How do you grip a surface that mixes oily and charged side chains so closely? On our target, a DUF402 domain-containing protein from Rhodobacterales, the strands expose methionines and aromatic rings among glutamates, with a basic patch nearby. A binder has to cover the greasy parts without leaving buried charges unpaired.

Here is the target: MSSMTDQLMAEQLAQHGTMQFAITAPTFRIKRPGARPLIFEGVELAMAMSFTPSLPNWYEVNLYRTSDQRFVVAVRLFFQSEAEQDQIRAWDFETLDQALEKLSQYDAGQDVRVSLDQADLSLPPAELAAMALELRARVDSARRHFASLLGEFFFELDTIKVPVPRGRA

And here is our starting antibody Fv: VH: QVQLQQSGGGLVQPGGSMKIFCAASGFISSDDDMDWVRQSPEKGLEWVAEIAPDEYSTETYYAESVKGRFTITRDDSKSRMSLQMNSLRAEDTGIYYCSGRIKFTSYWGQGTTVTVSS VL: DIQLTQTPLSLPVSLGDQASISCRSSQSLLRSVLMYRIHWYLQKPGQSPKLLIYKLLIRASGVPDRFSGSGSGTDFTLKISSVEAEDLGVYFCSQTYVGITFGGGTKLEIK

Folding the sequences together gives this model.
């Protein structure tokens, strides 16, 4: 991605966001595991969601610009099963380029849960090998799922490059 | 299973004050967001206020029509939230619902009628 | 503020009919940011509202698959593929992108 294209996209997103806040900027609250929530006033610039009824889980990706000119990215993993706890990660950055790079480098493989206790480690080598192969397949599937979603997300960002009518209060 | 039980409400004169309550029966996390939504024939459904606690802070939000007059609070000792309504106006008349969401399930109280009339 | 206009105000149906309820936003926002902040509720007679569809597409727990949501831009639709008696009541759309607002409601009733 060229730096000139990135700068143009950031200017269009910032202009769009500024006009959306002409009256009152909404407050966003994003919880993070083991840390204070990210709370900021700003605008949500782009979003993509990979939901279909047939998938056991799906991702949501969000990009925000804050009123104090920072950028926030969230990656949320939701599950169809009520027994599974949703996973939410979020980060703030000084520049749009840093935020988009975080998304490009995000490894969805880290979201695949593994439950292996001491008794499992005593299993025969063939059973351990089968478990490792299944885990790798699940990691590969998660990575492909997220990559497809990022393609949709960047497509949405590209549609913002064309000027859009400003909202009217 | 979570159930929300509301109490309070009734008739009050313009300029008066009233407090309404919402209590959870069952397990609801102290970190879950809770809202008040009111309903009237003239305006339909209107969001009123939200309380959004977590282990680090508790945030409150209000609709512009009630800001400065209404206060949402949470009483952790009774698993209960309340809405204090001051300087009541006729336009505040309606059925007040407390509401929460856990994942893809919404929980609503039964509704509390508030009538502001001379 | 974002105003939501629902049409029709009343939708008479026979059981087994397909039903379609429309919700239109007053503001033209970029696609995914608004549309995934559109939600649908059902209020049955004498009851409080109940979440039906979350984030345009996601059925709430216990909601049958005859309910579906769709839309883009400023136009959003709730569809019921085959109306049953338990589906009768008033349907509201809502948005949570800028504040929280609700549509005026659409009453689904028997012809």

Residues are numbered sequentially along each chain. Every structure and outcome is computed, so the binding verdicts are predictions of interface quality, untested by experiment. We compare each mutant with the best design so far, the parent sequence.

## Mutant 1

If we make heavy-chain A52D+R101M+T105R and light-chain V98N, binding is predicted to improve. Heavy-chain Asp52 keeps alanine's backbone hydrogen bond to target Arg29 and adds salt bridges to Arg29 and Lys31, although heavy-chain Asp33 loses its own bridge. Heavy-chain Arg105 pairs with target Glu82, light-chain Asn98 rests on target Pro26, and heavy-chain Met101 makes no lasting contact. Charge matching plausibly helps, but we cannot divide the credit. All four mutations carry forward.

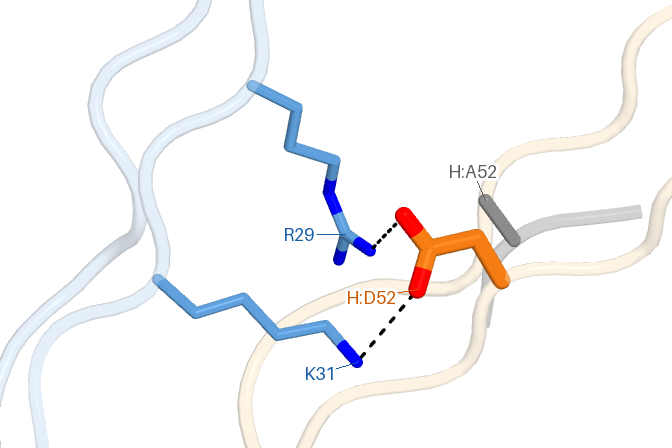
Heavy-chain A52D beside target Arg29 and Lys31, with the old side chain gray, the new one orange and target residues blue. Here and below, any dashes link polar atoms that lie close in one sampled model; only those that persist from model to model count as bonds in the text.

## Mutant 2

Heavy-chain P53Y+D54Q and light-chain K55Y versus the parent sequence: a large predicted advantage to the parent. In the parent, heavy-chain Pro53 makes a backbone hydrogen bond to target Lys31, heavy-chain Asp54 lies against target Pro37, and light-chain Lys55 pairs with target Glu60. The mutant has no reliable pose, so we cannot tell what replaces these contacts.

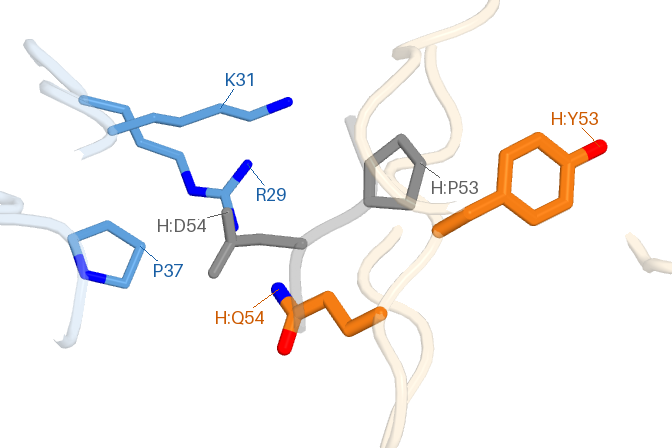
Heavy-chain P53Y+D54Q laid onto the parent's pose, near target Arg29, Lys31 and Pro37.

## Mutant 3

The light-chain R37Y mutant's predicted affinity falls sharply. The arginine bridges target Glu44 and Glu60 and touches Met47, though it sits near the like-charged Arg76. Tyrosine hydrogen-bonds to and lies against Glu44 alone, and the pose shifts. In this setting, the new contact apparently does not make up for those lost.

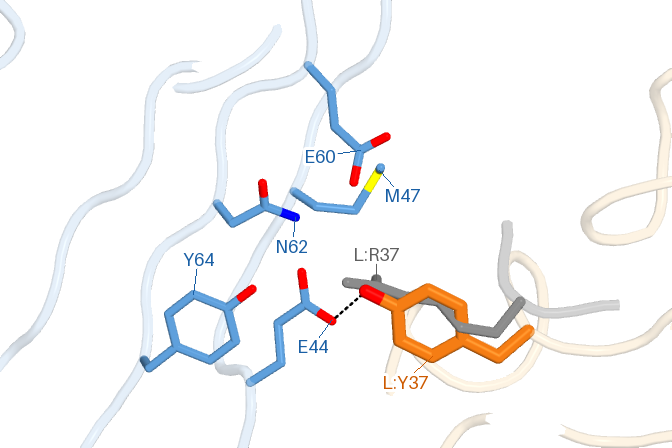
Light-chain R37Y among target Glu44, Met47, Glu60, Asn62 and Tyr64.

## Mutant 4

Introduced into the binder, light-chain S32R gives better predicted affinity. Serine hydrogen-bonds to the target's Met47 backbone and to Glu156, on a helix. Arginine gives up those bonds for a salt bridge to Glu156, and its long, positive side chain seems the better partner for that acid. We carry it forward.

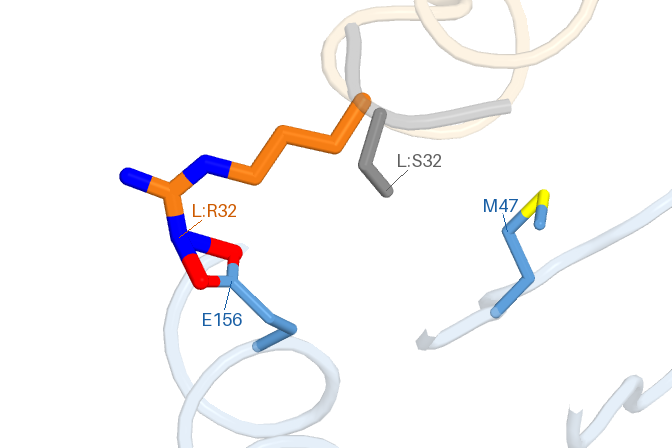
Light-chain S32R beside target Met47 and Glu156.

## Mutant 5

If we make light-chain K55L, binding is predicted to be severely compromised. Lysine does two jobs: its carbon chain lies on target Met49 and its amine pairs with Glu60. Leucine only grazes target Met49 and Phe51, and the pose shifts. A greasy side chain alone seems insufficient here.

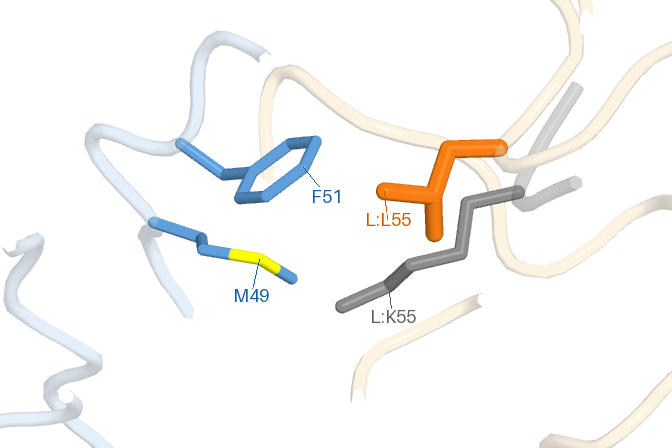
Light-chain K55L near target Met49 and Phe51, with the old binder laid onto the new pose.

## Mutant 6

Heavy-chain D31S+I102R and light-chain R37Y versus the parent sequence: roughly a tie in predicted binding. Heavy-chain Ser31 gains a backbone hydrogen bond to target Lys31, while heavy-chain Arg102 just brushes target Glu82. Light-chain Tyr37 again trades two salt bridges for a hydrogen bond to target Glu44. The contacts do not explain why it is tolerated this time, and we keep the parent.

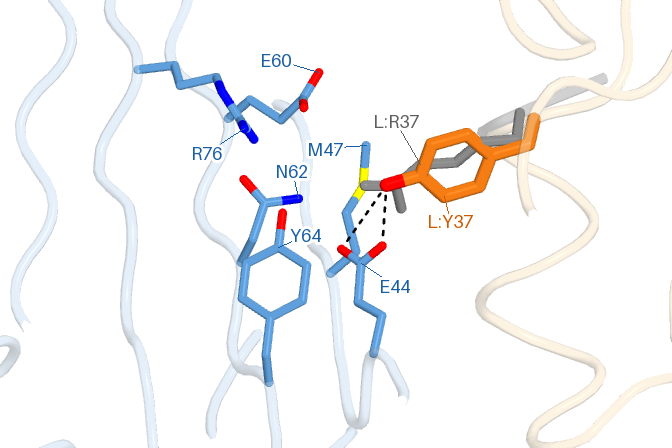
Light-chain R37Y amid target Glu44, Met47, Glu60 and Arg76.

## Mutant 7

With heavy-chain Y56E+E59V and light-chain I58F+Y97S, predicted affinity drops steeply. Two well-placed rings disappear. Heavy-chain Tyr56 covers the target loop from Gly34 to Pro37, and light-chain Tyr97 sits on target Pro26, Phe28 and Glu44, hydrogen-bonding to the Glu44 backbone. Their loss may matter, but with four mutations and no trustworthy pose, we cannot assign blame.

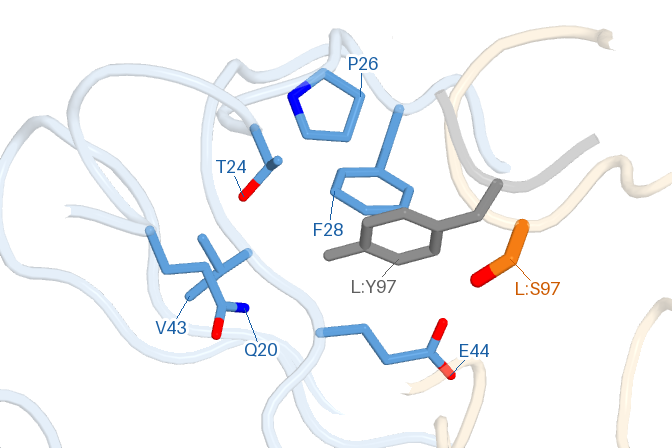
Light-chain Y97S laid onto the parent's pose, near target Pro26, Phe28 and Glu44.

## Mutant 8

Introduced together, heavy-chain Y56D+E59Q and light-chain L29M+Y97R give much weaker predicted affinity. Heavy-chain Asp56 bridges to target Arg36 but no longer covers the loop, and heavy-chain Gln59 loses touch with target Arg29. Light-chain Arg97 leaves the tyrosine's site for target Phe21, while light-chain Met29 finds no stable partner. A new salt bridge, it seems, need not repay lost packing.

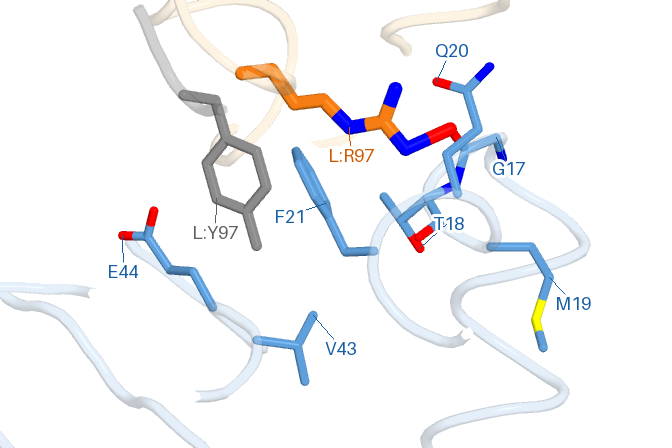
Light-chain Y97R near target Phe21, Val43 and Glu44.

## Mutant 9

If we make heavy-chain P53L+F104W and light-chain Y97V, binding is predicted to suffer badly. Heavy-chain Leu53 loses the backbone bond to target Lys31. Heavy-chain Trp104 stays on target Trp58, exchanging Gln80 for Phe78. Light-chain Val97 hardly reaches target Pro26. All three replacements of light-chain Tyr97 fare poorly, which suggests its ring matters, though each comes with other mutations.

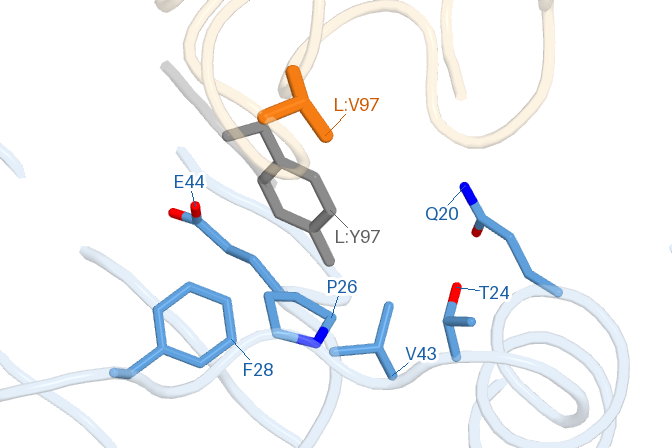
Light-chain Y97V near target Pro26, Phe28 and Glu44.

## Mutant 10

Heavy-chain S57Y+F104W and light-chain Q27L+V33H versus the parent sequence: predicted binding strongly favors the parent. Heavy-chain Tyr57 swaps serine's side-chain hydrogen bond to target Arg29 for packing, and heavy-chain Trp104 again meets target Phe78. Light-chain Leu27 reaches target Ile23. Light-chain His33 bonds to the target's Glu44 backbone but leaves Ala46. Meanwhile, light-chain Tyr97 comes off target Pro26 and Phe28, so the added bulk may disturb an existing fit.

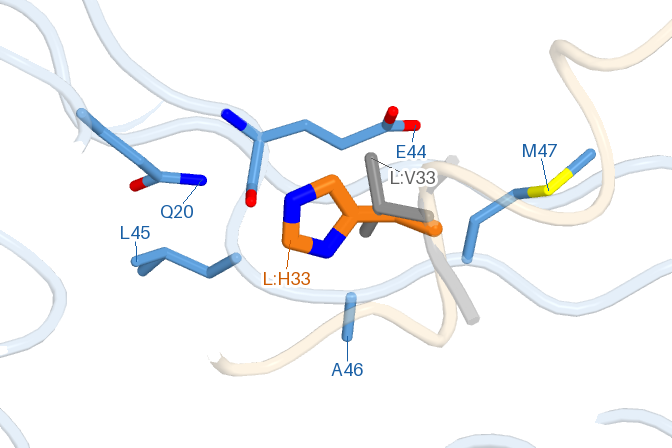
Light-chain V33H beside target Glu44, Ala46 and Met47.

## Mutant 11

The light-chain L30P+R31G+R37Y mutant's predicted affinity rises. Light-chain Pro30 sits on target Leu45, where leucine touched Gln20, and light-chain Gly31 removes a barely engaged arginine. Light-chain Tyr37 bonds to target Glu44 and now also lies on Met47, without arginine's charge near target Arg76. Proline and glycine may reshape the loop to seat the ring, although no mutant isolates their effect. All three carry forward.

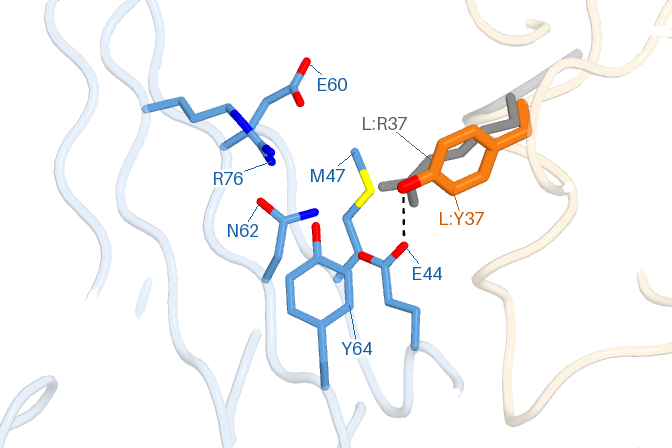
Light-chain R37Y with target Glu44, Met47, Glu60 and Arg76.

## Mutant 12

Introduced into this new parent, light-chain I58S lowers predicted affinity. Isoleucine spans target Met49 and Phe51, whereas serine reaches only Phe51. A small, polar side chain probably leaves too much of this oily patch uncovered.

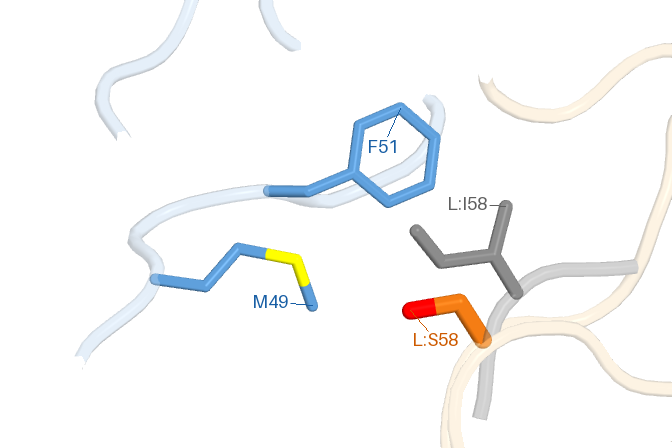
Light-chain I58S beside target Met49 and Phe51.

## Mutant 13

If we make light-chain K55H, binding is predicted to weaken. Histidine keeps the contact with target Met49 but loses the salt bridge to Glu60. Shorter than lysine and mostly neutral, it supports what leucine suggested: this position needs both reach and positive charge.

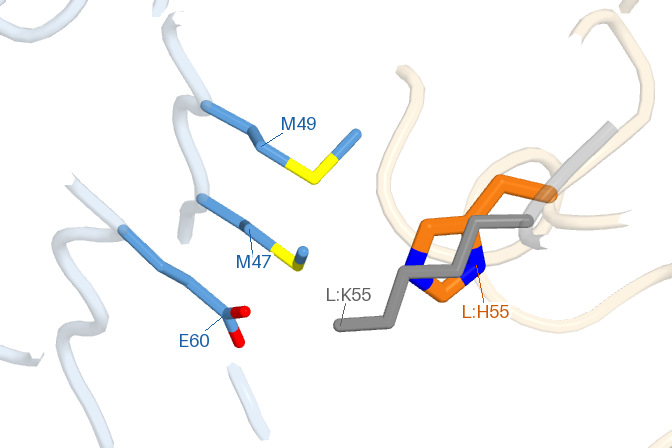
Light-chain K55H near target Met47, Met49 and Glu60.

## Mutant 14

Heavy-chain R105Y and light-chain Y37R+I58L versus the parent sequence: the predicted advantage goes to the parent. Heavy-chain Tyr105 loses arginine's bonds to target Glu82 and the Gln80 backbone. Light-chain Arg37 bridges to target Glu44, but neither regains Glu60 nor keeps Met47. Light-chain Leu58 exchanges target Met49 for Trp58. Any of these could contribute.

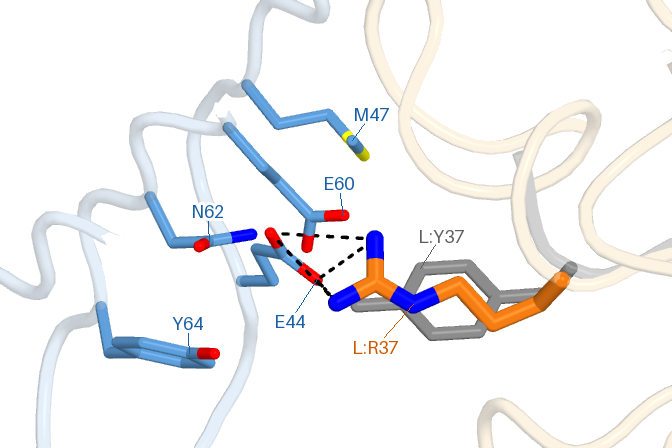
Light-chain Y37R among target Glu44, Met47 and Glu60.

## Mutant 15

The light-chain Y37E mutant's predicted affinity plunges. Glutamate keeps none of tyrosine's contacts with target Glu44 and Met47. The pose shifts, and light-chain Pro30 and Val33 lose their hold on the target strand. Repulsion from target Glu44 is a likely cause.

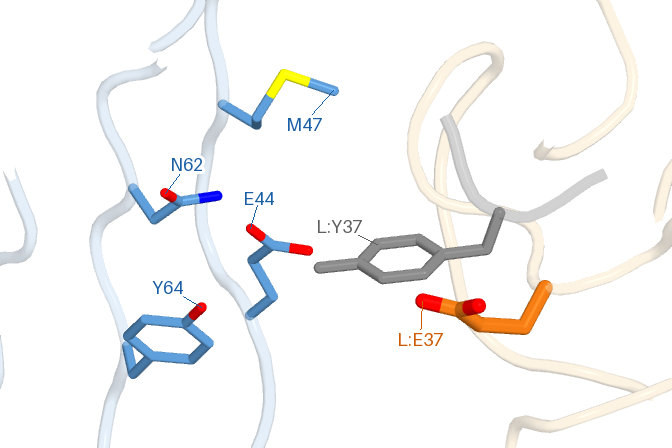
Light-chain Y37E near target Glu44, Met47, Asn62 and Tyr64.

## What this target asks for

Our best design is mutant 11, carrying heavy-chain A52D+R101M+T105R and light-chain L30P+R31G+S32R+R37Y+V98N. Its modelled interface is confident, and its predicted binding is far better than the starting design's.

Here is its sequence: VH: QVQLQQSGGGLVQPGGSMKIFCAASGFISSDDDMDWVRQSPEKGLEWVAEIDPDEYSTETYYAESVKGRFTITRDDSKSRMSLQMNSLRAEDTGIYYCSGMIKFRSYWGQGTTVTVSS VL: DIQLTQTPLSLPVSLGDQASISCRSSQSLPGRVLMYYIHWYLQKPGQSPKLLIYKLLIRASGVPDRFSGSGSGTDFTLKISSVEAEDLGVYFCSQTYNGITFGGGTKLEIK

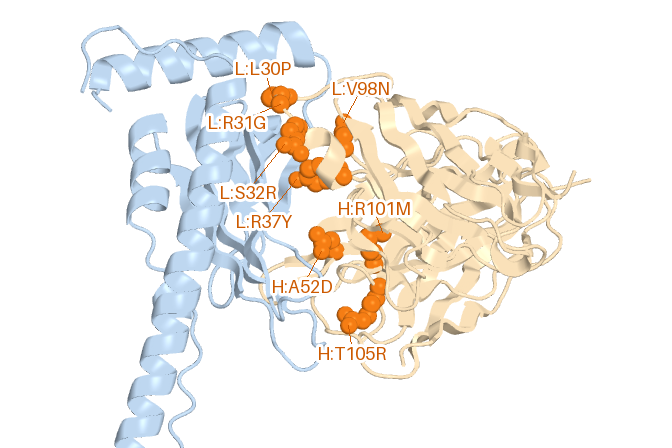
The final complex, with the target pale blue, the binder pale orange and side chains that differ from the start as orange spheres.

The predictions favor matching charges patch by patch. Heavy-chain Asp52 and Asp54 face the target's basic Arg29 and Lys31 patch, while heavy-chain Lys103 and Arg105 answer target Asp86 and Glu82. Single mutations give the firmest support to light-chain Arg32 beside target Glu156, and light-chain Lys55 reaching over target Met49 to Glu60.

Between those charges, the predictions favor close packing: hydrophobic light-chain Ile58 on target Met49 and Phe51, and, on less direct evidence, the rings of heavy-chain Tyr56, heavy-chain Phe104 and light-chain Tyr97. At light-chain position 37, tyrosine suits target Glu44 and Met47 when Pro30 and Gly31 share its loop, but its value depends on context.

The changes to avoid, according to these predictions, are placing an acid beside target Glu44, removing the charge of light-chain Lys55, shrinking light-chain Ile58 to a polar stub, and probably giving up the well-seated tyrosines.